# Substitutions in a minibinder against a nuclease A inhibitor family protein

The target was a nuclease A inhibitor family protein from Xanthocytophaga, possibly a single domain of it. The site centered on a loop of aromatic and charged residues and the helices flanking it.

Target sequence: MNTGENSENSLKQVLLQAAEDLYYPSESDEPFAYFEWDFNGTKPLNEIDVKRFAQQTRQTPVEIQSVDDFFKRVTEVKEWYHEEEIKLVDKFKILKEKIISNLSNVQVYKLGRKEIEAYIVGKTPTGKWAGLSTKLTET

Starting minibinder, 83 residues: SEEAARALAERKQEYLKRKFEEQYPLLKKYGFDELAGELERGYEKFLEQARKDTMSKRFFDLGDDLYDVVKENDRVIAEAEAQ

The two are predicted to dock like this:
Amino acid sequence: MNTGENSENSLKQVLLQAAEDLYYPSESDEPFAYFEWDFNGTKPLNEIDVKRFAQQTRQTPVEIQSVDDFFKRVTEVKEWYHEEEIKLVDKFKILKEKIISNLSNVQVYKLGRKEIEAYIVGKTPTGKWAGLSTKLTET
Amino acid sequence: SEEAARALAERKQEYLKRKFEEQYPLLKKYGFDELAGELERGYEKFLEQARKDTMSKRFFDLGDDLYDVVKENDRVIAEAEAQ
Repeated sequence: MNTGENSENSLKQVLLQAAEDLYYPSESDEPFAYFEWDFNGTKPLNEIDVKRFAQQTRQTPVEIQSVDDFFKRVTEVKEWYHEEEIKLVDKFKILKEKIISNLSNVQVYKLGRKEIEAYIVGKTPTGKWAGLSTKLTET
Repeated sequence: SEEAARALAERKQEYLKRKFEEQYPLLKKYGFDELAGELERGYEKFLEQARKDTMSKRFFDLGDDLYDVVKENDRVIAEAEAQ
């Protein structure tokens, strides 16, 4: 009996529900998508492995960012915000909380330039690497 | 929406302009020349970027960096005025 499959189905559902209708600020609007990599979670994740699973070349630029830094700007209420912006901040706070409470060792890998694939990846309770991805346009 | 994004950028610019105009003379009055210089340089960079593009990552980053400076200056000014 494999109880880990039930946990991962719950993980996907929890993360996608928290990310529903949210778009990370960039010059383009791309939804968050769930991913799970067929990769033994007891082995450390490195840039080369991330690029391989993302179907990128070894020459693709990569930036690694903490989950706290990635969410910092979308989870701060600024003095010029109105109700709509505050509601979005609250939604991003919930999303961040769901990510860090359901995954461990979370990091954000940003692959490419101008057209960036961002992978918020951590270890699942069953020892796999999974999380949420999105596409950003930064010119 | 694009209209909402433009309105947000305008509110950001107006807020940071008002804070610069309020804080710069107070920082100079209380002798915080280094903080006044930091504020002025950050505001000038922000304005230059705003004239180019208010929808770029650079605009958002410069604005947020300047906002952090403004928040610290509010604290410093409040402490100086309390004495």

Initially, binder helix 1 lay against target E79, W80, Y81, H82 and E85, while helix 3 met target R73, E76, K78 through W80, and E138. Each round altered the parent, meaning the best design up to that point. All structures and binding effects were computed predictions, not measurements.

Round 1. Changing L to Y at position 8 was predicted to impair engagement with the target. On helix 1, leucine had rested against target Y81 and E85. Tyrosine kept both and added packing and a hydrogen bond with W80, but binder D61 and D64 lost their salt bridges to target R73, possibly outweighing the gain. The parent was retained.

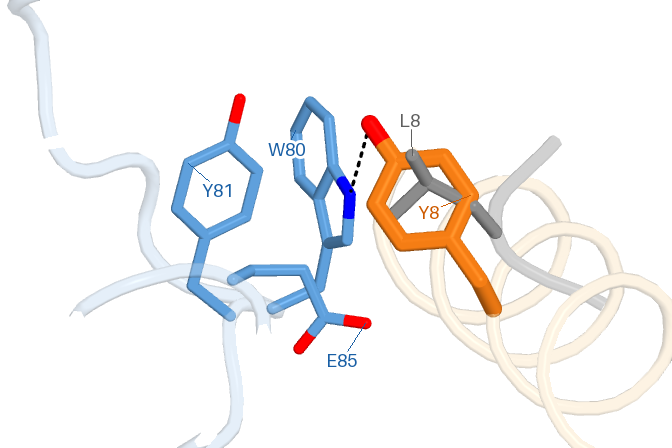
L to Y at position 8, with the old side chain in gray, the new in orange, and target W80, Y81 and E85 in blue. Throughout, dashed lines are the polar contacts of just the one model drawn; the text follows the consensus of the predictions, so the two can differ.

Round 2. Predicted affinity after substitution of K to Y at position 57 turned out higher. This helix 3 lysine had touched target E138, whereas tyrosine lay along loop residues P25, S26 and E27, with a backbone hydrogen bond to E27. Covering that loop with a ring apparently outweighed the loss of the salt bridge from binder D64 to target R73. The variant became the parent.

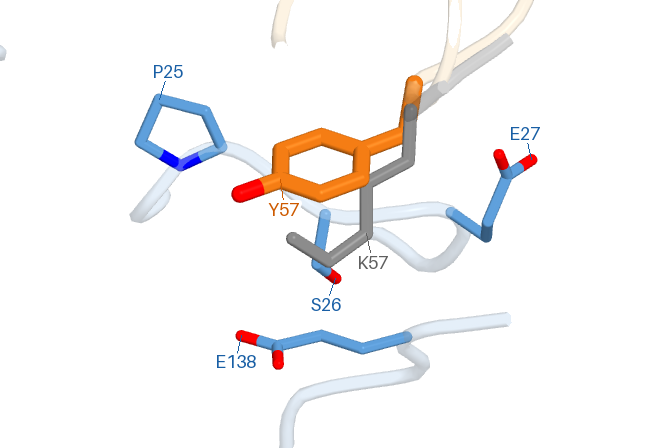
K to Y at position 57, the old binder overlaid on the new pose, with target P25, S26, E27 and E138.

Round 3. Substituting Y to I at position 57 was computed to be unfavorable. Isoleucine met target S26 and E27 but missed P25, suggesting that a shorter hydrophobic group could not replace the ring. Binder D64 and D65 also lost interactions with target R73, and binder Y67 lost its hydrogen bond to the target E79 backbone. Y57 stayed.

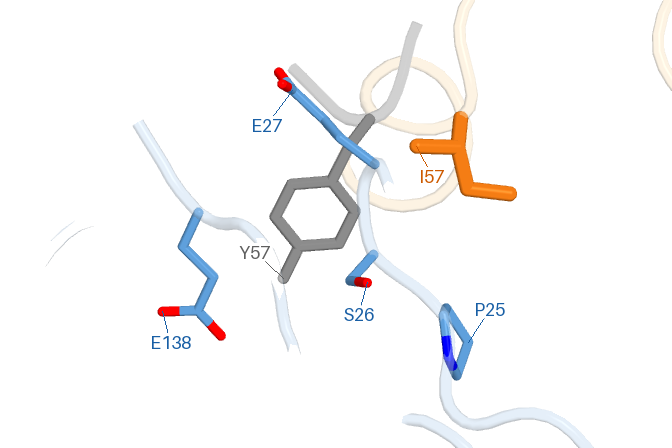
Y to I at position 57, with target P25, S26, E27 and E138.

Round 4. The mutant carrying D to K at position 61 showed enhanced binding in the model. On helix 3, a salt bridge to target R73 gave way to a marginal contact. Binder R11 gained a hydrogen bond to target H82, while interactions of binder R11, Y57 and D64 with target W80, E27 and K78, respectively, were lost. These changes did not readily explain the improvement. K61 was carried forward.

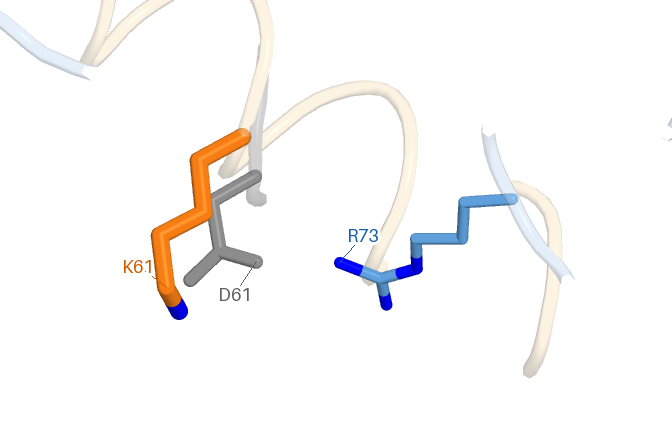
D to K at position 61, with target R73.

Round 5. According to the prediction, the variant with R to K at position 11 bound far worse than the parent. From helix 1, arginine had hydrogen-bonded to target H82 and the W80 backbone and formed a salt bridge with E85. Lysine only grazed W80 and H82, implying that charge alone could not replace the branched guanidinium group. R11 was kept.

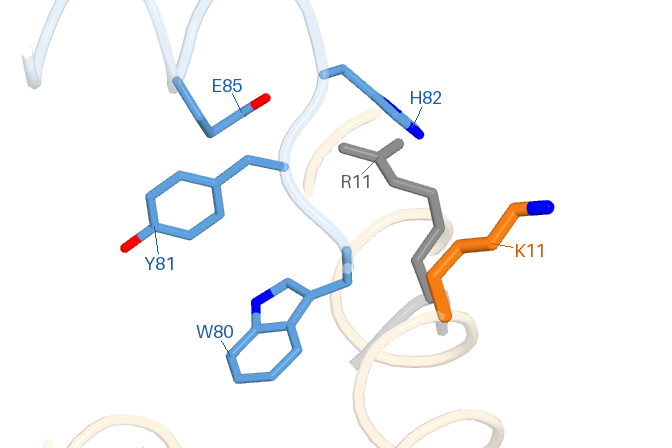
R to K at position 11, with target W80, Y81, H82 and E85.

Round 6. With K to R at position 61, engagement with the target was expected to be roughly preserved. Both side chains only brushed target R73, consistent with little preference between the two. K61 remained.

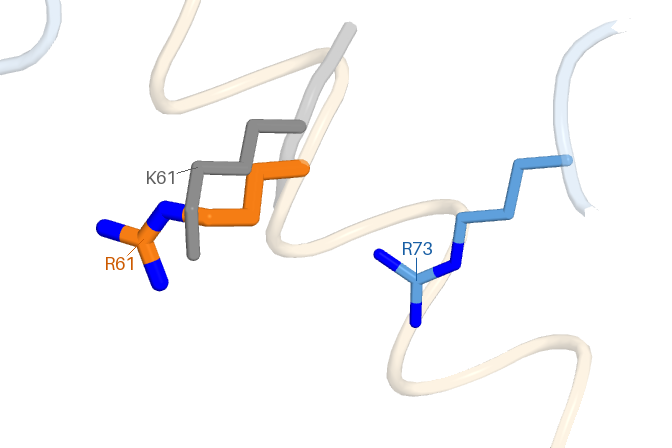
K to R at position 61, with target R73.

Round 7. Computed affinity following Y to K at position 15 was far lower. The helix 1 tyrosine had packed against target E79 and W80. The variant could not be placed reliably on the target, so its contacts were uncertain, although lost aromatic packing was a plausible cause. It was discarded.

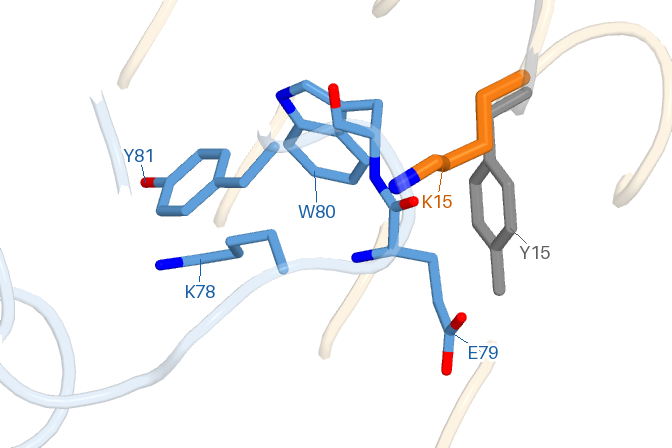
Y to K at position 15, the variant overlaid on the parent's pose, with target K78, E79, W80 and Y81.

Round 8. Substituting R to S at position 11 was unfavorable in the model. Serine scarcely reached target W80 and H82 and made none of arginine's hydrogen bonds or its salt bridge, again pointing to the guanidinium group. The contacts did not explain why serine cost less than lysine. The parent was retained.

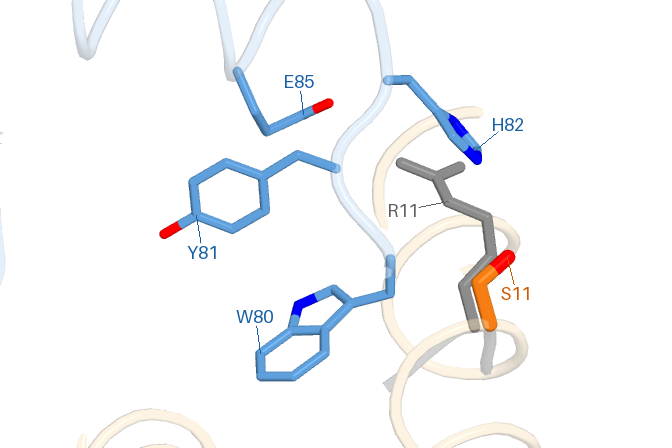
R to S at position 11, with target W80, Y81, H82 and E85.

Round 9. In the mutant with Y to K at position 67, predicted binding was greatly diminished. On helix 3, tyrosine had lain against target K78, E79 and W80. Lysine still touched W80 and formed salt bridges with E76 and E79, while binder K71 lost its own bridge to E76. The new charge pairs apparently could not compensate for the ring, and Y67 stayed.

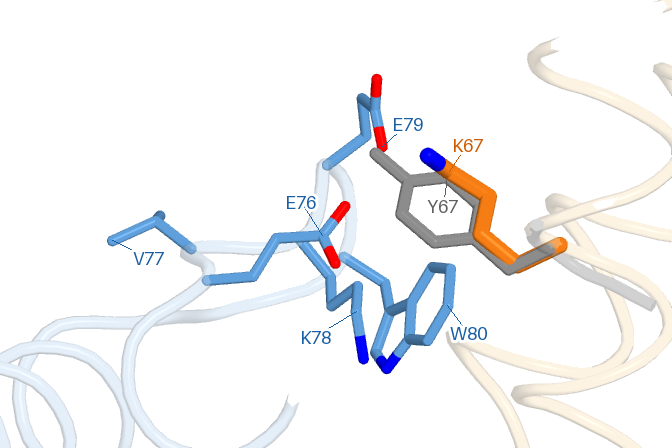
Y to K at position 67, with target E76 through W80.

Round 10. The variant with Y to H at position 67 was predicted to bind about as well as the parent. Histidine maintained packing with target K78 and W80, and both it and binder Y15 formed hydrogen bonds to target E79. A smaller aromatic ring thus seemed sufficient, but it was not adopted.

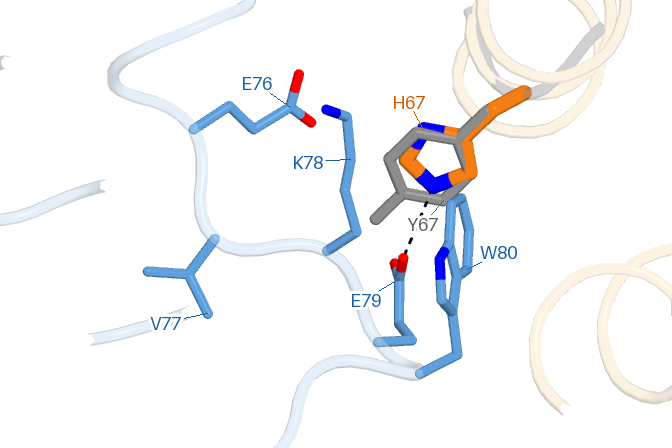
Y to H at position 67, with target E76 through W80.

Round 11. Changing Y to R at position 57 was expected to impair engagement severely. Arginine ran along target S26 through D29 and formed a salt bridge with D29, but both it and binder F60 were out of contact with target P25. Packing against the proline appeared to matter more than the added charge pair. Y57 was kept.

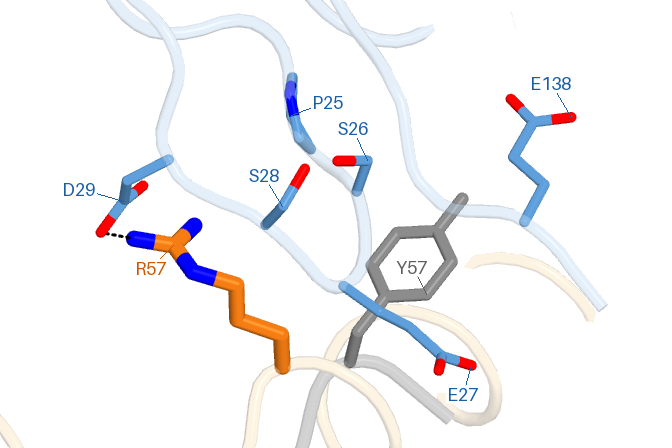
Y to R at position 57, with target P25 through D29 and E138.

Round 12. Modeled affinity after K to T at position 12 came out higher. On helix 1, lysine had simply leaned against target W80, whereas threonine also hydrogen-bonded to it, suggesting that a short hydroxyl-bearing side chain suited this spot. Binder R11 and D64 gained packing with target W80 and K78, and binder Y15 gained a hydrogen bond to target E79. Binder F60 and Y67 lost packing with target P25 and E79, respectively. The variant became the parent.

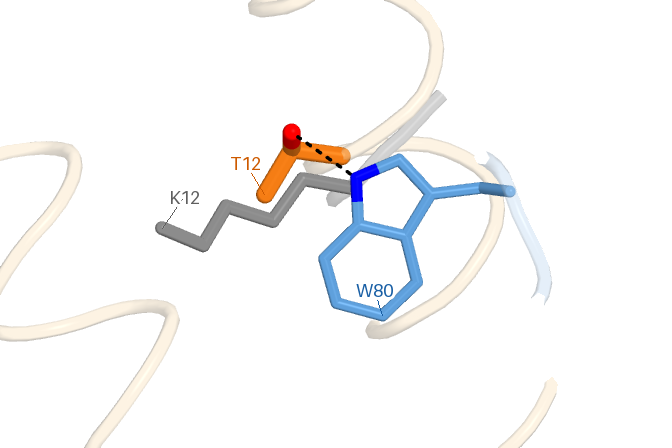
K to T at position 12, with target W80.

Round 13. Substituting Y to T at position 67 was computed to be strongly unfavorable. Threonine touched target W80 but no longer K78, probably being too small to span both as the rings had. The binder also lost the Y15 hydrogen bond to target E79 and the D64 packing against target K78. Y67 remained.

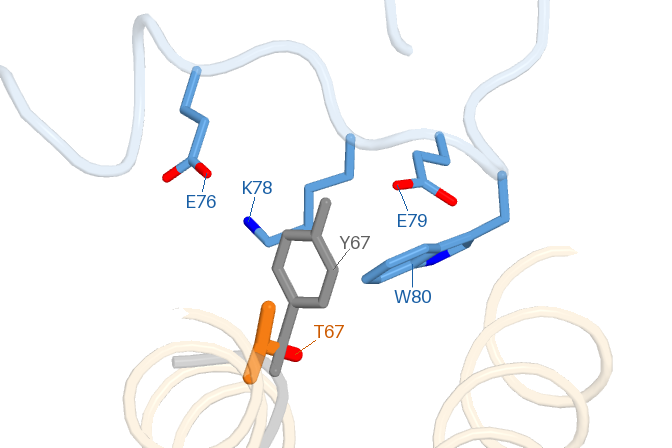
Y to T at position 67, with target E76, K78, E79 and W80.

Round 14. The mutant reverting Y to K at position 57 showed sharply diminished binding in the model. Lysine contacted target S26 and E27 and hydrogen-bonded to the S26 backbone. Like isoleucine and arginine, however, it missed P25, supporting a role for ring-to-proline packing. The reversion was dropped.

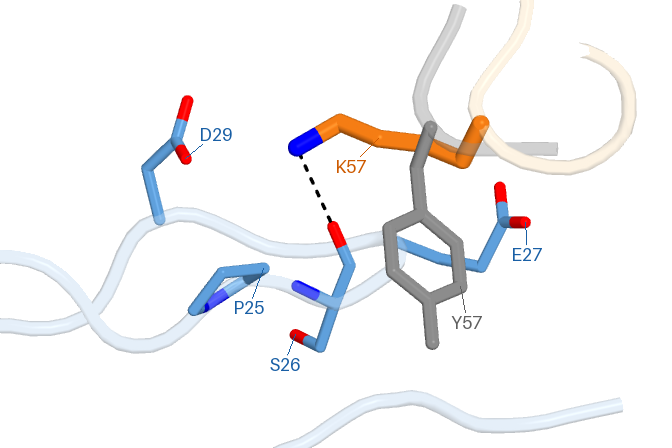
Y to K at position 57, with target P25, S26, E27 and D29.

Round 15. By prediction, the variant with D to W at position 64 bound much like the parent. On helix 3, tryptophan kept the packing with target R73 and K78 and reached P25, but gave up the salt bridge to K78. The two effects may have canceled. D64 was retained.

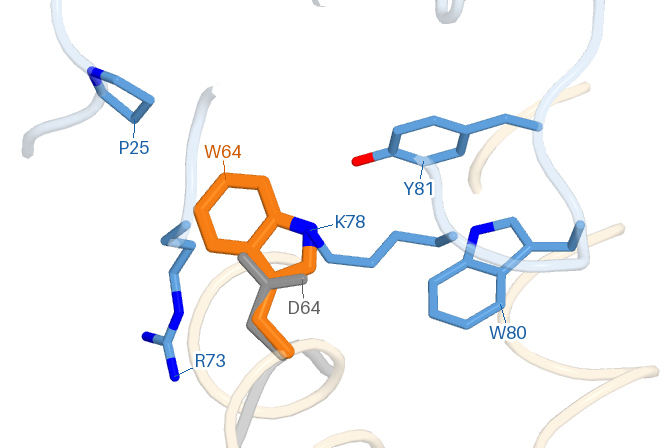
D to W at position 64, with target P25, R73, K78, W80 and Y81.

Round 16. With R to D at position 58, engagement was predicted to be impaired. This helix 3 arginine had made only glancing contact with target E27. Aspartate placed a negative charge near that glutamate, probably causing repulsion. R58 stayed.

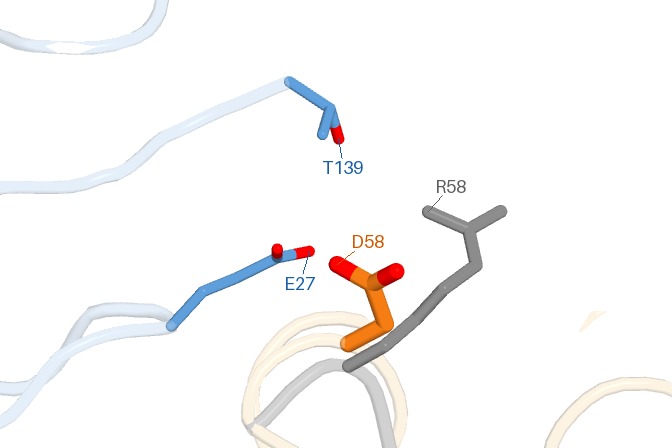
R to D at position 58, with target E27 and T139.

The best design arose in round 12 and combined K to Y at position 57, D to K at position 61 and K to T at position 12. It was predicted to bind far better than the starting design, and its interface was modeled with confidence.

Final sequence: SEEAARALAERTQEYLKRKFEEQYPLLKKYGFDELAGELERGYEKFLEQARKDTMSYRFFKLGDDLYDVVKENDRVIAEAEAQ

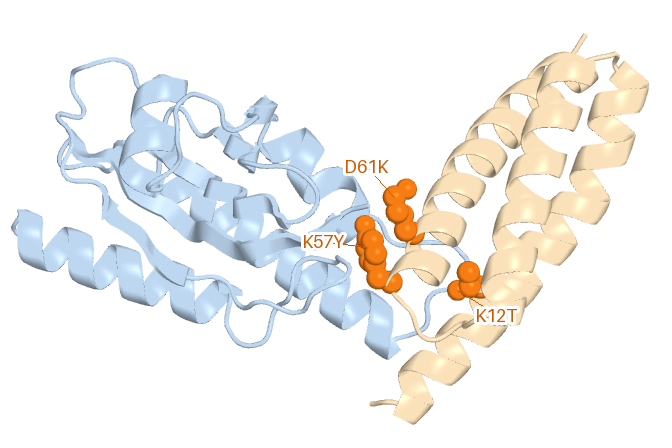
The final complex, with the target in pale blue, the binder in pale orange and the substituted side chains as orange spheres.

Overall, the predictions favored a binder that surrounded target W80 and also covered the P25 to E27 loop. On binder helix 1, they favored arginine at 11 for the target's W80 backbone and E85, threonine at 12 for a hydrogen bond to W80, tyrosine at 15 against E79 and W80, and leucine over tyrosine at 8. On helix 3, they favored rings: tyrosine at 57 against target P25, and tyrosine or histidine at 67 across target K78 and W80.

Binder D64, D65, D68 and K71 supplied salt bridges to target K78, R73 and E76, although position 64 tolerated tryptophan and position 61 did better with a basic residue than with aspartate. The models disfavored lysine or serine at 11, an acid at 58 beside target E27, and every nonaromatic replacement tried at 15, 57 or 67, even those that added salt bridges.